User: How can a small protein grip a helical surface where greasy side chains lie among charged ones? The target is an aldolase from Haematobacter, and the binder is a 94-residue minibinder.

Target sequence: MTMFADRERAFEAKFAHDAELKFRVEARRNKLIGLWAAEILGKTGPDAMAFAAEIVRADLLHGGDEDLVAHLVEQLSGGVAEGEIRIKLTEYAVQAGREVFDDLQ

Starting binder: GSREAYEYRYDPESGSAMRILRGPDGRVRTVQVVLVVDKEGILDVAIARREGDRIKLIFYPEEGPPEEVYVRSLEEIIEALRRYREEVKERRRQ

Here is the predicted structure of the unmutated complex.
């Protein structure tokens, strides 16, 4: 009984930690791809940041990469192929992961 | 997948969007926060999780170490987000 409770607490702590890391990495990734898309749209300064913040906020509300890609395809209005957006999402996921892990040091 | 009901809230005073999960007792279990801390679009994240009778709220600034506070309710989370925004603004004025 006590050993089962200890294992359950350990699994719960790990799942919470992993979920927190996933959220942090995804928020950073979404900021990066939002800034990239803003640049393509010719946005600068506060306008670019507002665009990126909306990308991050929208993902928080819906939480799906397919919804994110579809939104970016729509926002970029055929100026960028869906395949390129998916490549950028992967590249920025890697970059975001490195940046978040560096912060853990 | 899970069909848990998420509560969403936006606080314009702190610039924070929140995704909130409550436990069966109605108490806040976790909160994921995205906040815009100034007009330059500096975007920080924060995470709150219940630890017994308290909620640990952790801010992850873009630079520097995480900052932790303990609070007891969603209302106190929101107050802490507002204070954090003011603190960040003050540091930038320096």
């Amino acid at each position: 009984m006590t050993m089962f409770a200890d294992r359950e607490r350990a699994f719960e702590a790990k799942f919470a930690h992993d979920a927190e890391l996933k959220f942090r990495v995804e928020a950073r990734r979404n900021k990066l791809i939002g800034l990239w898309a803003a640049e393509i749209l010719g946005k600068t300064g506060p306008d670019a940041m507002a665009f990126a913040a909306e990308i991050v906020r929208a993902d928080l509300l819906h939480g799906g990469d397919e919804d994110l890609v579809a939104h970016l395809v729509e926002q970029l209005s055929g100026g960028v192929a869906e395949g390129e957006i998916r490549i950028k999402l992967t590249e920025y996921a890697v970059q975001a992961g490195r940046e978040v892990f560096d912060d853990l040091q | 997948g899970s069909r848990e009901a998420y509560e969403y809230r936006y606080d314009p005073e702190s610039g924070s969007a929140m995704r909130i999960l409550r436990g069966p007792d109605g108490r806040v279990r976790t909160v994921q926060v995205v906040l815009v801390v100034d007009k330059e679009g500096i975007l920080d994240v924060a995470i709150a999780r219940r630890e017994g009778d308290r909620i640990k709220l952790i801010f992850y600034p873009e630079e520097g170490p995480p900052e932790e506070v303990y609070v007891r309710s969603l209302e106190e989370i929101i107050e802490a987000l507002r204070r954090y925004r003011e603190e960040v603004k003050e540091r930038r004025r320096q």

Reply: It has to cover the nonpolar groups while leaving nearby charges with water or a partner. Here the binder lays a β-sheet across helices bearing the target's F23, A53, V56, L60 and L61, with E20, R24, K31 and R57 close by. All the structures are computed, as is every verdict on whether an edit helps or harms binding; nothing is measured.

User: Call the best design so far the parent sequence, and compare each mutant with it. What about G41E, I47K and Y60F together? Binder G41 grazes target M49, I47 lies against target E20, F23 and R24, and Y60 rests on target R24.

Reply: The predicted loss is large. The model finds no reliable binding arrangement, so there are no new contacts to read. Lysine beside the target's aromatic ring and arginine could be costly, but any of the edits may be responsible.

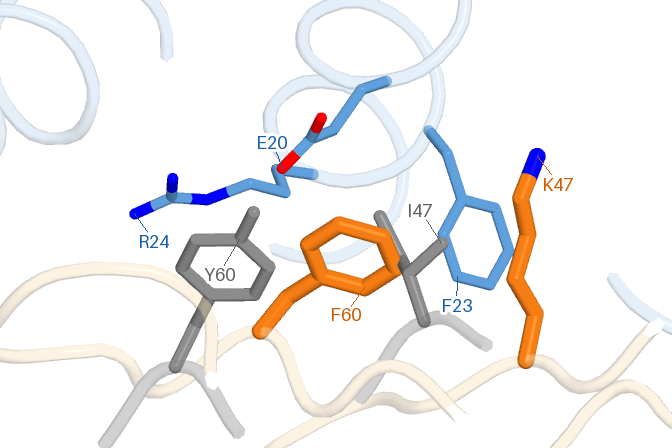
I47K and Y60F near target E20, F23 and R24, with old side chains in gray, new ones in orange and target residues in blue. In every panel, a dashed line is a polar contact in that particular model; the text goes by what most predictions agree on, which may be fewer bonds.

User: What does L43F do alone? The binder's leucine, on strand 4, touches target A53 and V56.

Reply: Predicted binding is about unchanged. The ring keeps both contacts and adds target K31, M49 and A52, while binder V34 loses target F23. The gains may simply offset that loss. The parent sequence stays.

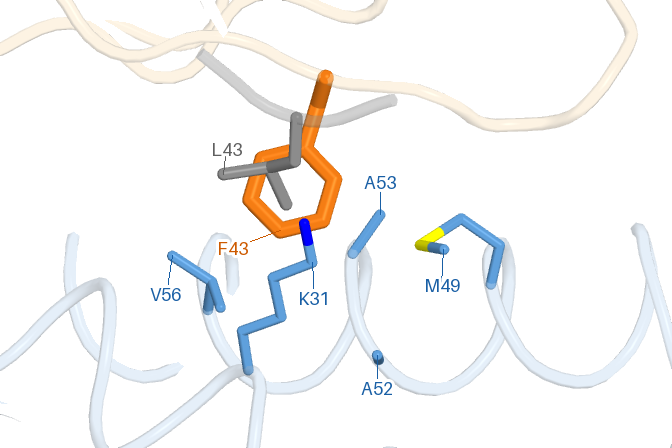
L43F with target K31, M49, A52, A53 and V56.

User: And M18L, L43I and I47Y? Binder M18 only brushes target L60, while L43 and I47 have their original contacts.

Reply: The model sees little difference, so these are not kept. I43 holds target A53 and V56 and adds K31, L18 stays marginal, and Y47 retains only target E20. Small contacts appear elsewhere, but binder R19 loses its hydrogen bond to the backbone of target L60. Opposing effects may cancel.

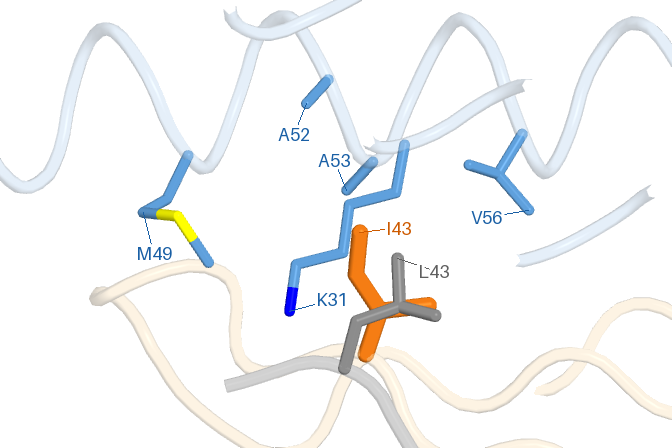
L43I with target K31, M49, A52, A53 and V56.

User: How about A17S, V33P and E62R? Binder A17 sits against target R57, V33 skims target F23, and E62 forms a salt bridge with target K31.

Reply: This mutant is much less likely to bind, by the model, and has no dependable placement. Proline removes a backbone hydrogen-bond donor from strand 3, and arginine puts a positive charge where the target's lysine had an acidic partner. Either could hurt, and the serine cannot be cleared.

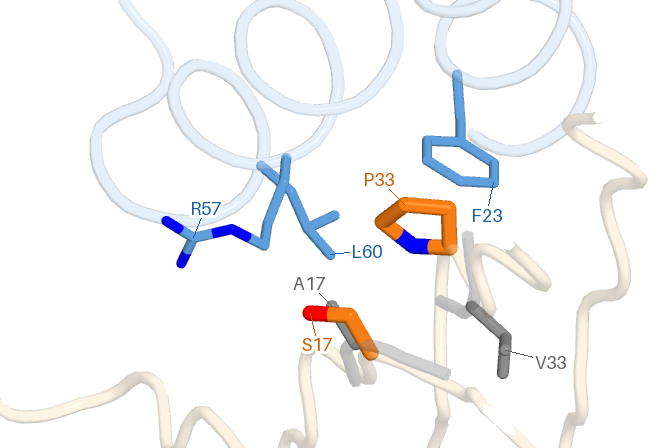
A17S and V33P, with the mutant overlaid on the parent's pose, near target F23, R57 and L60.

User: Does Y8F matter? That tyrosine, on binder strand 1, leans on target L61.

Reply: It is computed to be roughly neutral and is not adopted. F8 still meets target L61, and binder Y10 picks up target R57. The hydroxyl seems dispensable.

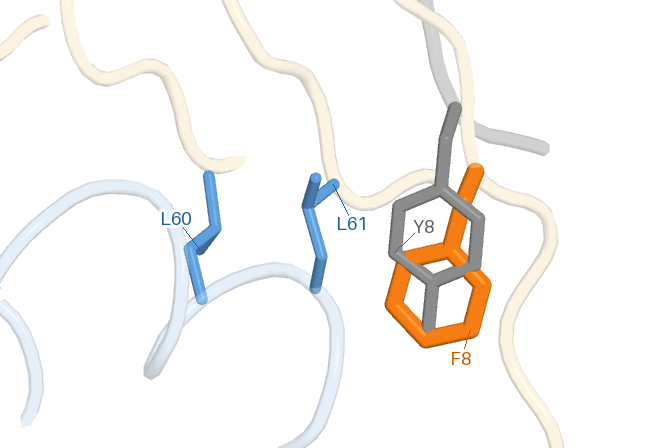
Y8F beside target L60 and L61.

User: What about D38E, in a binder loop? The aspartate has no lasting contact with the target.

Reply: Predicted binding is improved, and this becomes the parent sequence. E38 reaches target A50, binder V36 gains target A53, and binder L43 gains target M49, although R19 loses its hydrogen bond to target L60. The charge is the same, so the extra methylene may help this edge of the binder settle against the helix.

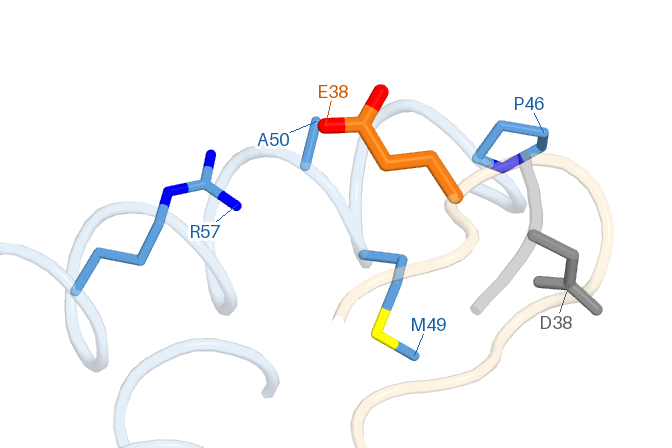
D38E, with the old binder overlaid on the new pose, near target P46, M49, A50 and R57.

User: With E38 in place, what of Y8T, V36F and I47V? Binder Y8 now touches target L61 and hydrogen-bonds to its backbone, V36 touches target A53, and I47 meets target E20, F23 and R24.

Reply: They give a predicted gain, and all three join the parent sequence. F36 spreads over target M49, A50 and A53. T8 still touches L61 without the hydrogen bond, and V47 keeps E20 and F23. Binder R19 now bonds to the backbone of target D59 and L60, and V34 reaches L60, while E38 leaves A50 and L43 leaves V56.

Small alanines leave a shallow surface that a flat ring can cover, which makes F36 an appealing explanation, though its share of the gain is not isolated.

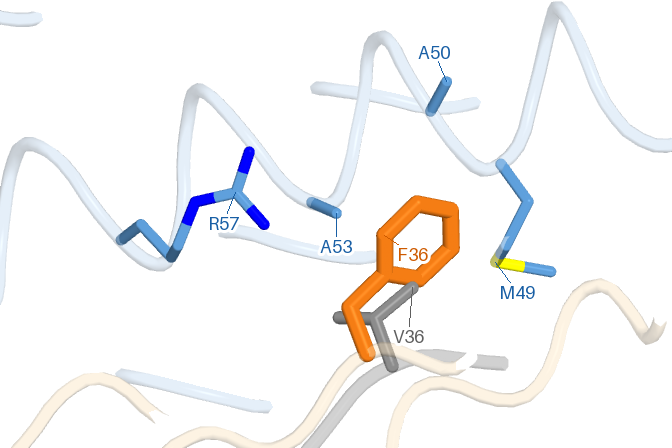
V36F with target M49, A50, A53 and R57.

User: Then F36I, V45I and Y60W? Binder F36 covers that methionine and alanine patch, V45 touches target F23, and Y60 lies on target R24.

Reply: Predicted binding is sharply reduced. I36 keeps A53 and reaches target R57 but gives up M49 and A50, and binder L43 also loses M49. I45 adds target R24 and A27, and W60 stays on R24. Uncovering the patch is a plausible cost, though the larger residues at 45 and 60 may contribute.

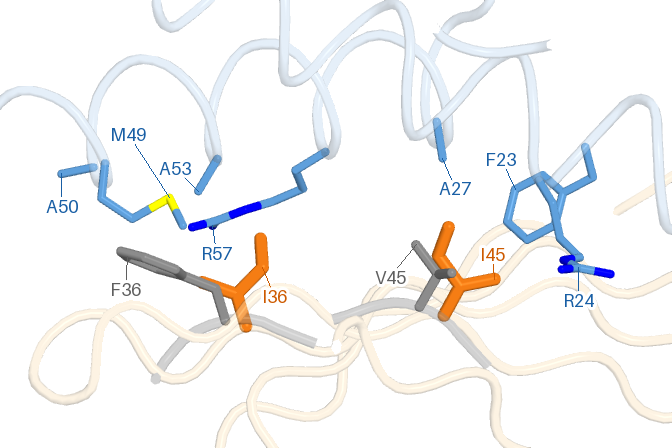
F36I and V45I with target F23, R24, A27, M49, A50, A53 and R57.

User: What happens with Y6L, A46W and R49K? Binder Y6 grazes target L61 and H62, A46 grazes target F23, and R49 both lies against target E20 and forms a salt bridge with it.

Reply: The combination is computed to be strongly unfavorable. K49 keeps the salt bridge but not the snug contact, L6 has no steady partner, and W46 hardly meets F23. The contacts explain little of so large a drop. Tryptophan might disturb the binder's own fold.

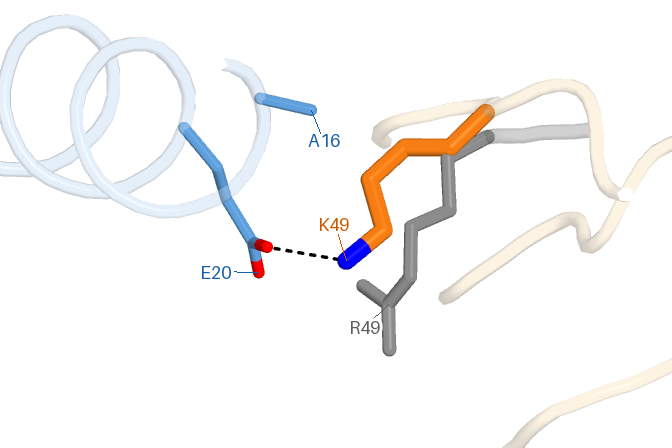
R49K with target A16 and E20.

User: And Y6F, R19M and E38N? Binder Y6 is at the rim, and E38 now just brushes target P46. R19 rests on target L60 and hydrogen-bonds to the backbone of D59 and L60.

Reply: These are expected to hurt a great deal. M19 still touches L60 but makes neither hydrogen bond, and F6 and N38 have no stable contacts. Arginine can donate to backbone carbonyls near a helix end and methionine cannot, so R19M is a reasonable suspect among the three.

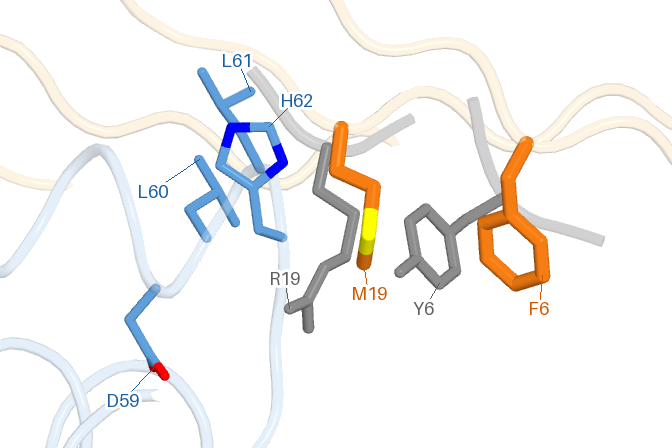
R19M and Y6F near target D59, L60, L61 and H62.

User: How does L43F fare in the current parent sequence? Binder L43 now touches target K31, M49 and A53.

Reply: This time it is a predicted loss. F43 keeps those contacts and adds target A52 and V56, so touching more residues is not enough. The edit is neutral in the starting design, which has valine at 36. With F36 also on M49 and A53, two rings may compete for one patch.

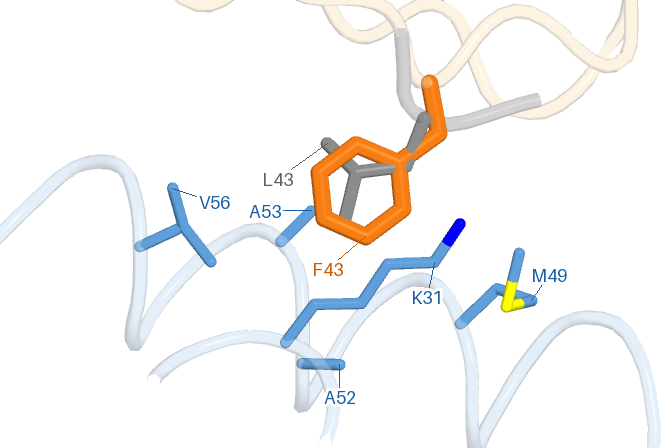
L43F in the updated parent, with target K31, M49, A52, A53 and V56.

User: What about R3I? This binder loop residue has no consistent contact with the target.

Reply: Predicted binding stays level. Isoleucine finds no partner either, presumably because the position lies outside the interface. The parent sequence keeps R3.

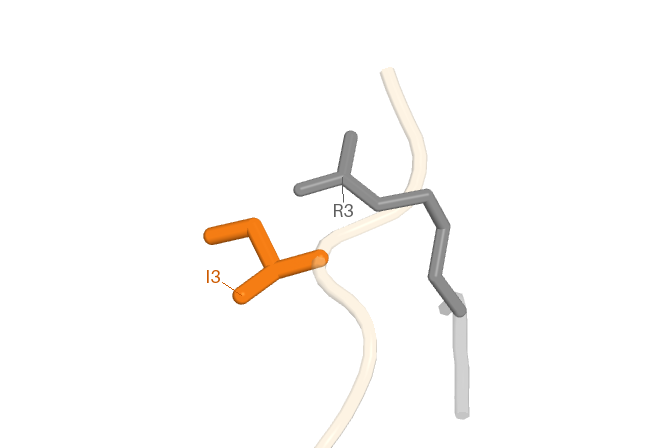
R3I, with the old binder overlaid on the new pose and no target residue near enough to show.

User: Suppose we take A17G, V34G and Y60F. Binder A17 touches target R57 and L61, V34 touches target F23, V56 and L60, and Y60 meets target R24.

Reply: The model makes this mutant far less likely to bind. Both glycines barely reach the target, while F60 stays on R24 and binder R19 gains a salt bridge with target D59. Two glycines remove nonpolar surface and may loosen neighboring strands, although the missing tyrosine hydroxyl could also matter.

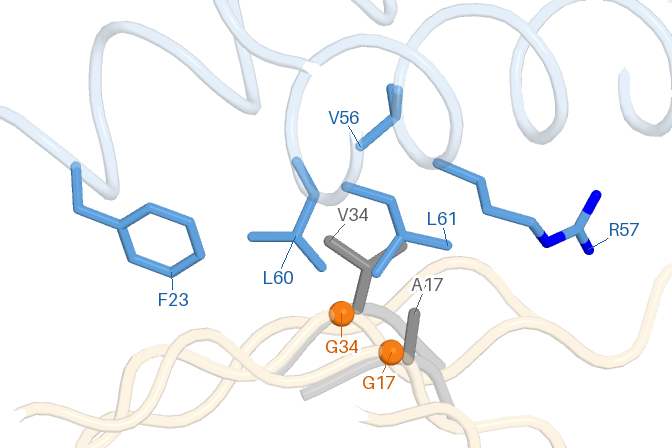
V34G and A17G with target F23, V56, R57, L60 and L61.

User: What if that same valine is shortened on its own, with V34A?

Reply: There is no clear predicted change, and V34 stays. A34 only skims target V56 and L60, while binder L43 regains V56. Valine's contacts therefore seem expendable, which suggests that the glycine mutant suffers from backbone flexibility or from its other edits.

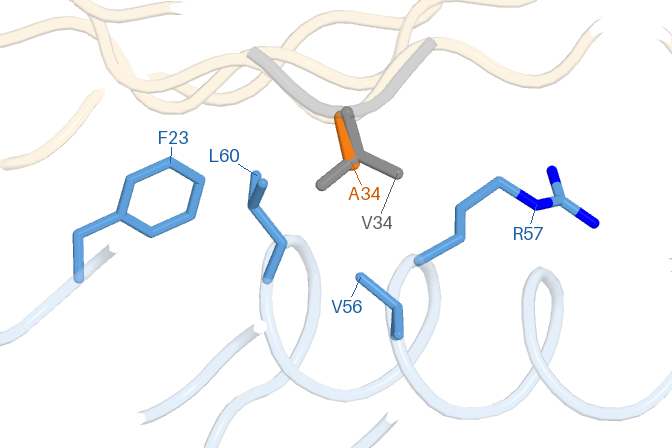
V34A with target F23, V56, R57 and L60.

User: How about T8F, V33P and L43V? Binder T8 touches target L61, V33 grazes target F23, and L43 meets target K31, M49 and A53.

Reply: A large loss is predicted. The binder shifts, V43 keeps only A53, F36 trades target M49 for R57, and R19 loses both backbone hydrogen bonds. F8 still touches L61, and phenylalanine there is tolerated in the starting design. Distortion of the strand by proline, or the shorter reach of valine, seems a likelier cause.

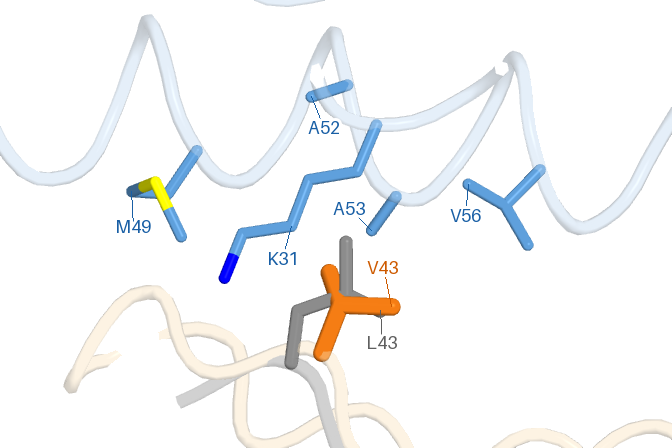
L43V with target K31, M49, A52, A53 and V56.

User: And F36I, A46T and Y60W? Binder F36 spans target M49, A50 and A53, A46 skims target F23, and Y60 rests on target R24.

Reply: Predicted binding falls steeply. I36 touches A53 and R57, T46 remains marginal, and W60 keeps R24. Binder L43 loses M49 and A53, and V34 loses F23. Both mutants pairing F36I with Y60W fare badly, which points to that pair without separating its members.

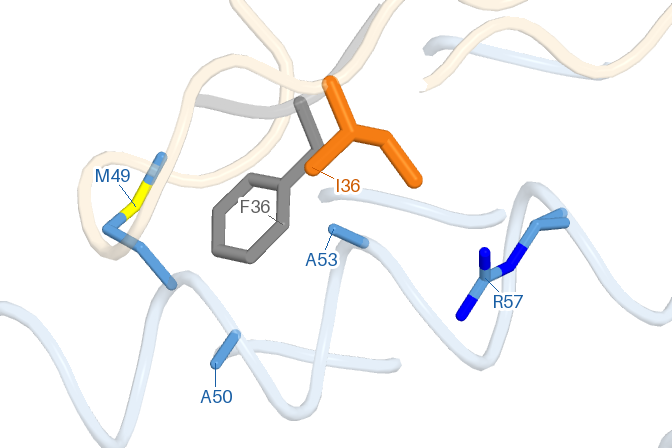
F36I with target M49, A50, A53 and R57.

User: What does R3K do, at the loop position with no steady partner?

Reply: It leaves predicted binding essentially unchanged and is not kept. Lysine makes no lasting contact, and since isoleucine is also neutral, charge here seems unimportant.

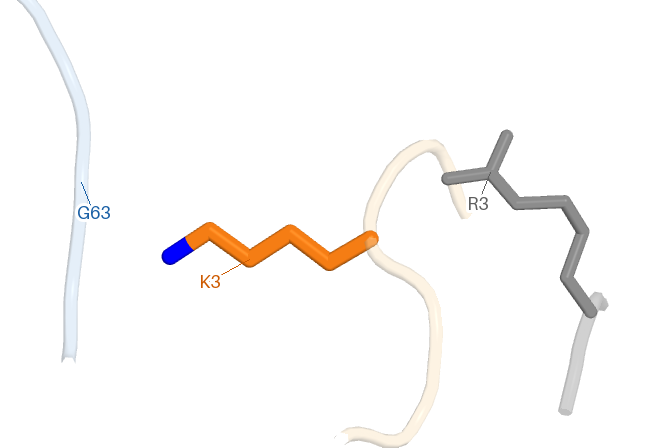
R3K, with the old binder overlaid on the new pose, and target G63.

User: And Y6R? The binder's tyrosine lightly brushes target L61 and H62.

Reply: The computed effect is negligible, so Y6 remains. R6 has no steady contact. The tyrosine's light touch probably counts for little, which suggests that the mutants containing Y6L and Y6F suffer mainly from their other edits.

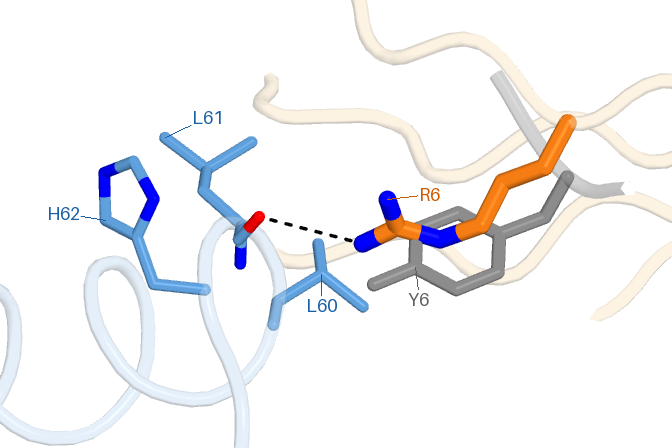
Y6R near target L60, L61 and H62.

User: What about E38Q? The binder's glutamate only grazes target P46.

Reply: By the model, this mutant is about as likely to bind as the parent sequence, which stays. Q38 grazes P46 too, and binder R19 loses its hydrogen bond to target D59. As glutamate beats aspartate and glutamine matches it, length may matter more than charge, though such faint contacts do not show why.

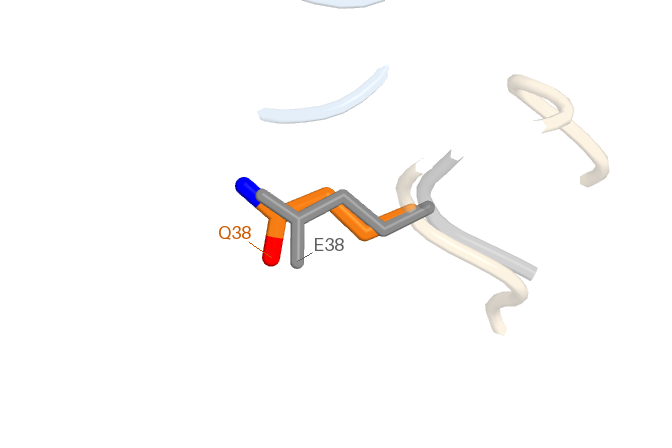
E38Q, with no target residue near enough to show.

User: Which design is best overall?

Reply: The one carrying Y8T, V36F, D38E and I47V. Its predicted binding is greatly improved over the start, and its interface is modelled with confidence.

Final binder: GSREAYETRYDPESGSAMRILRGPDGRVRTVQVVLFVEKEGILDVAVARREGDRIKLIFYPEEGPPEEVYVRSLEEIIEALRRYREEVKERRRQ

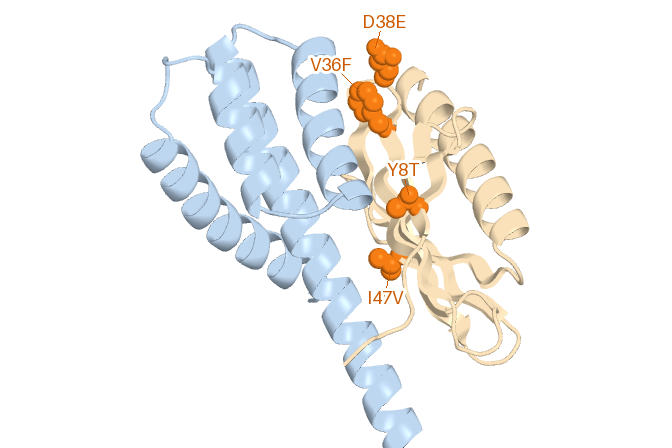
The whole final complex, with the target pale blue, the binder pale orange and side chains that differ from the start as orange spheres.

User: So what does this target want from a binder?

Reply: The predictions favor an intact sheet with a nonpolar center and polar partners around it. Binder F36 covers target M49, A50 and A53, with the medium-sized L43 beside it. Q32, V34, V45 and V47 surround target F23, although alanine suffices at 34, and the small T8 and A17 meet target L61.

At the edges, the favored design has binder R19 hydrogen-bonding to the backbone of target D59 and L60, R49 paired with target E20, E62 paired with target K31, and Y60 on target R24. None of these four is edited alone, so their individual worth is uncertain. Glutamate or glutamine suits binder position 38, while 3 and 6 appear tolerant.

The predictions argue against a second ring at 43 alongside F36. Less directly, since the evidence comes from combined edits, they disfavor proline or added glycines in the strands, F36I together with Y60W, and removing the polar partners at the rim.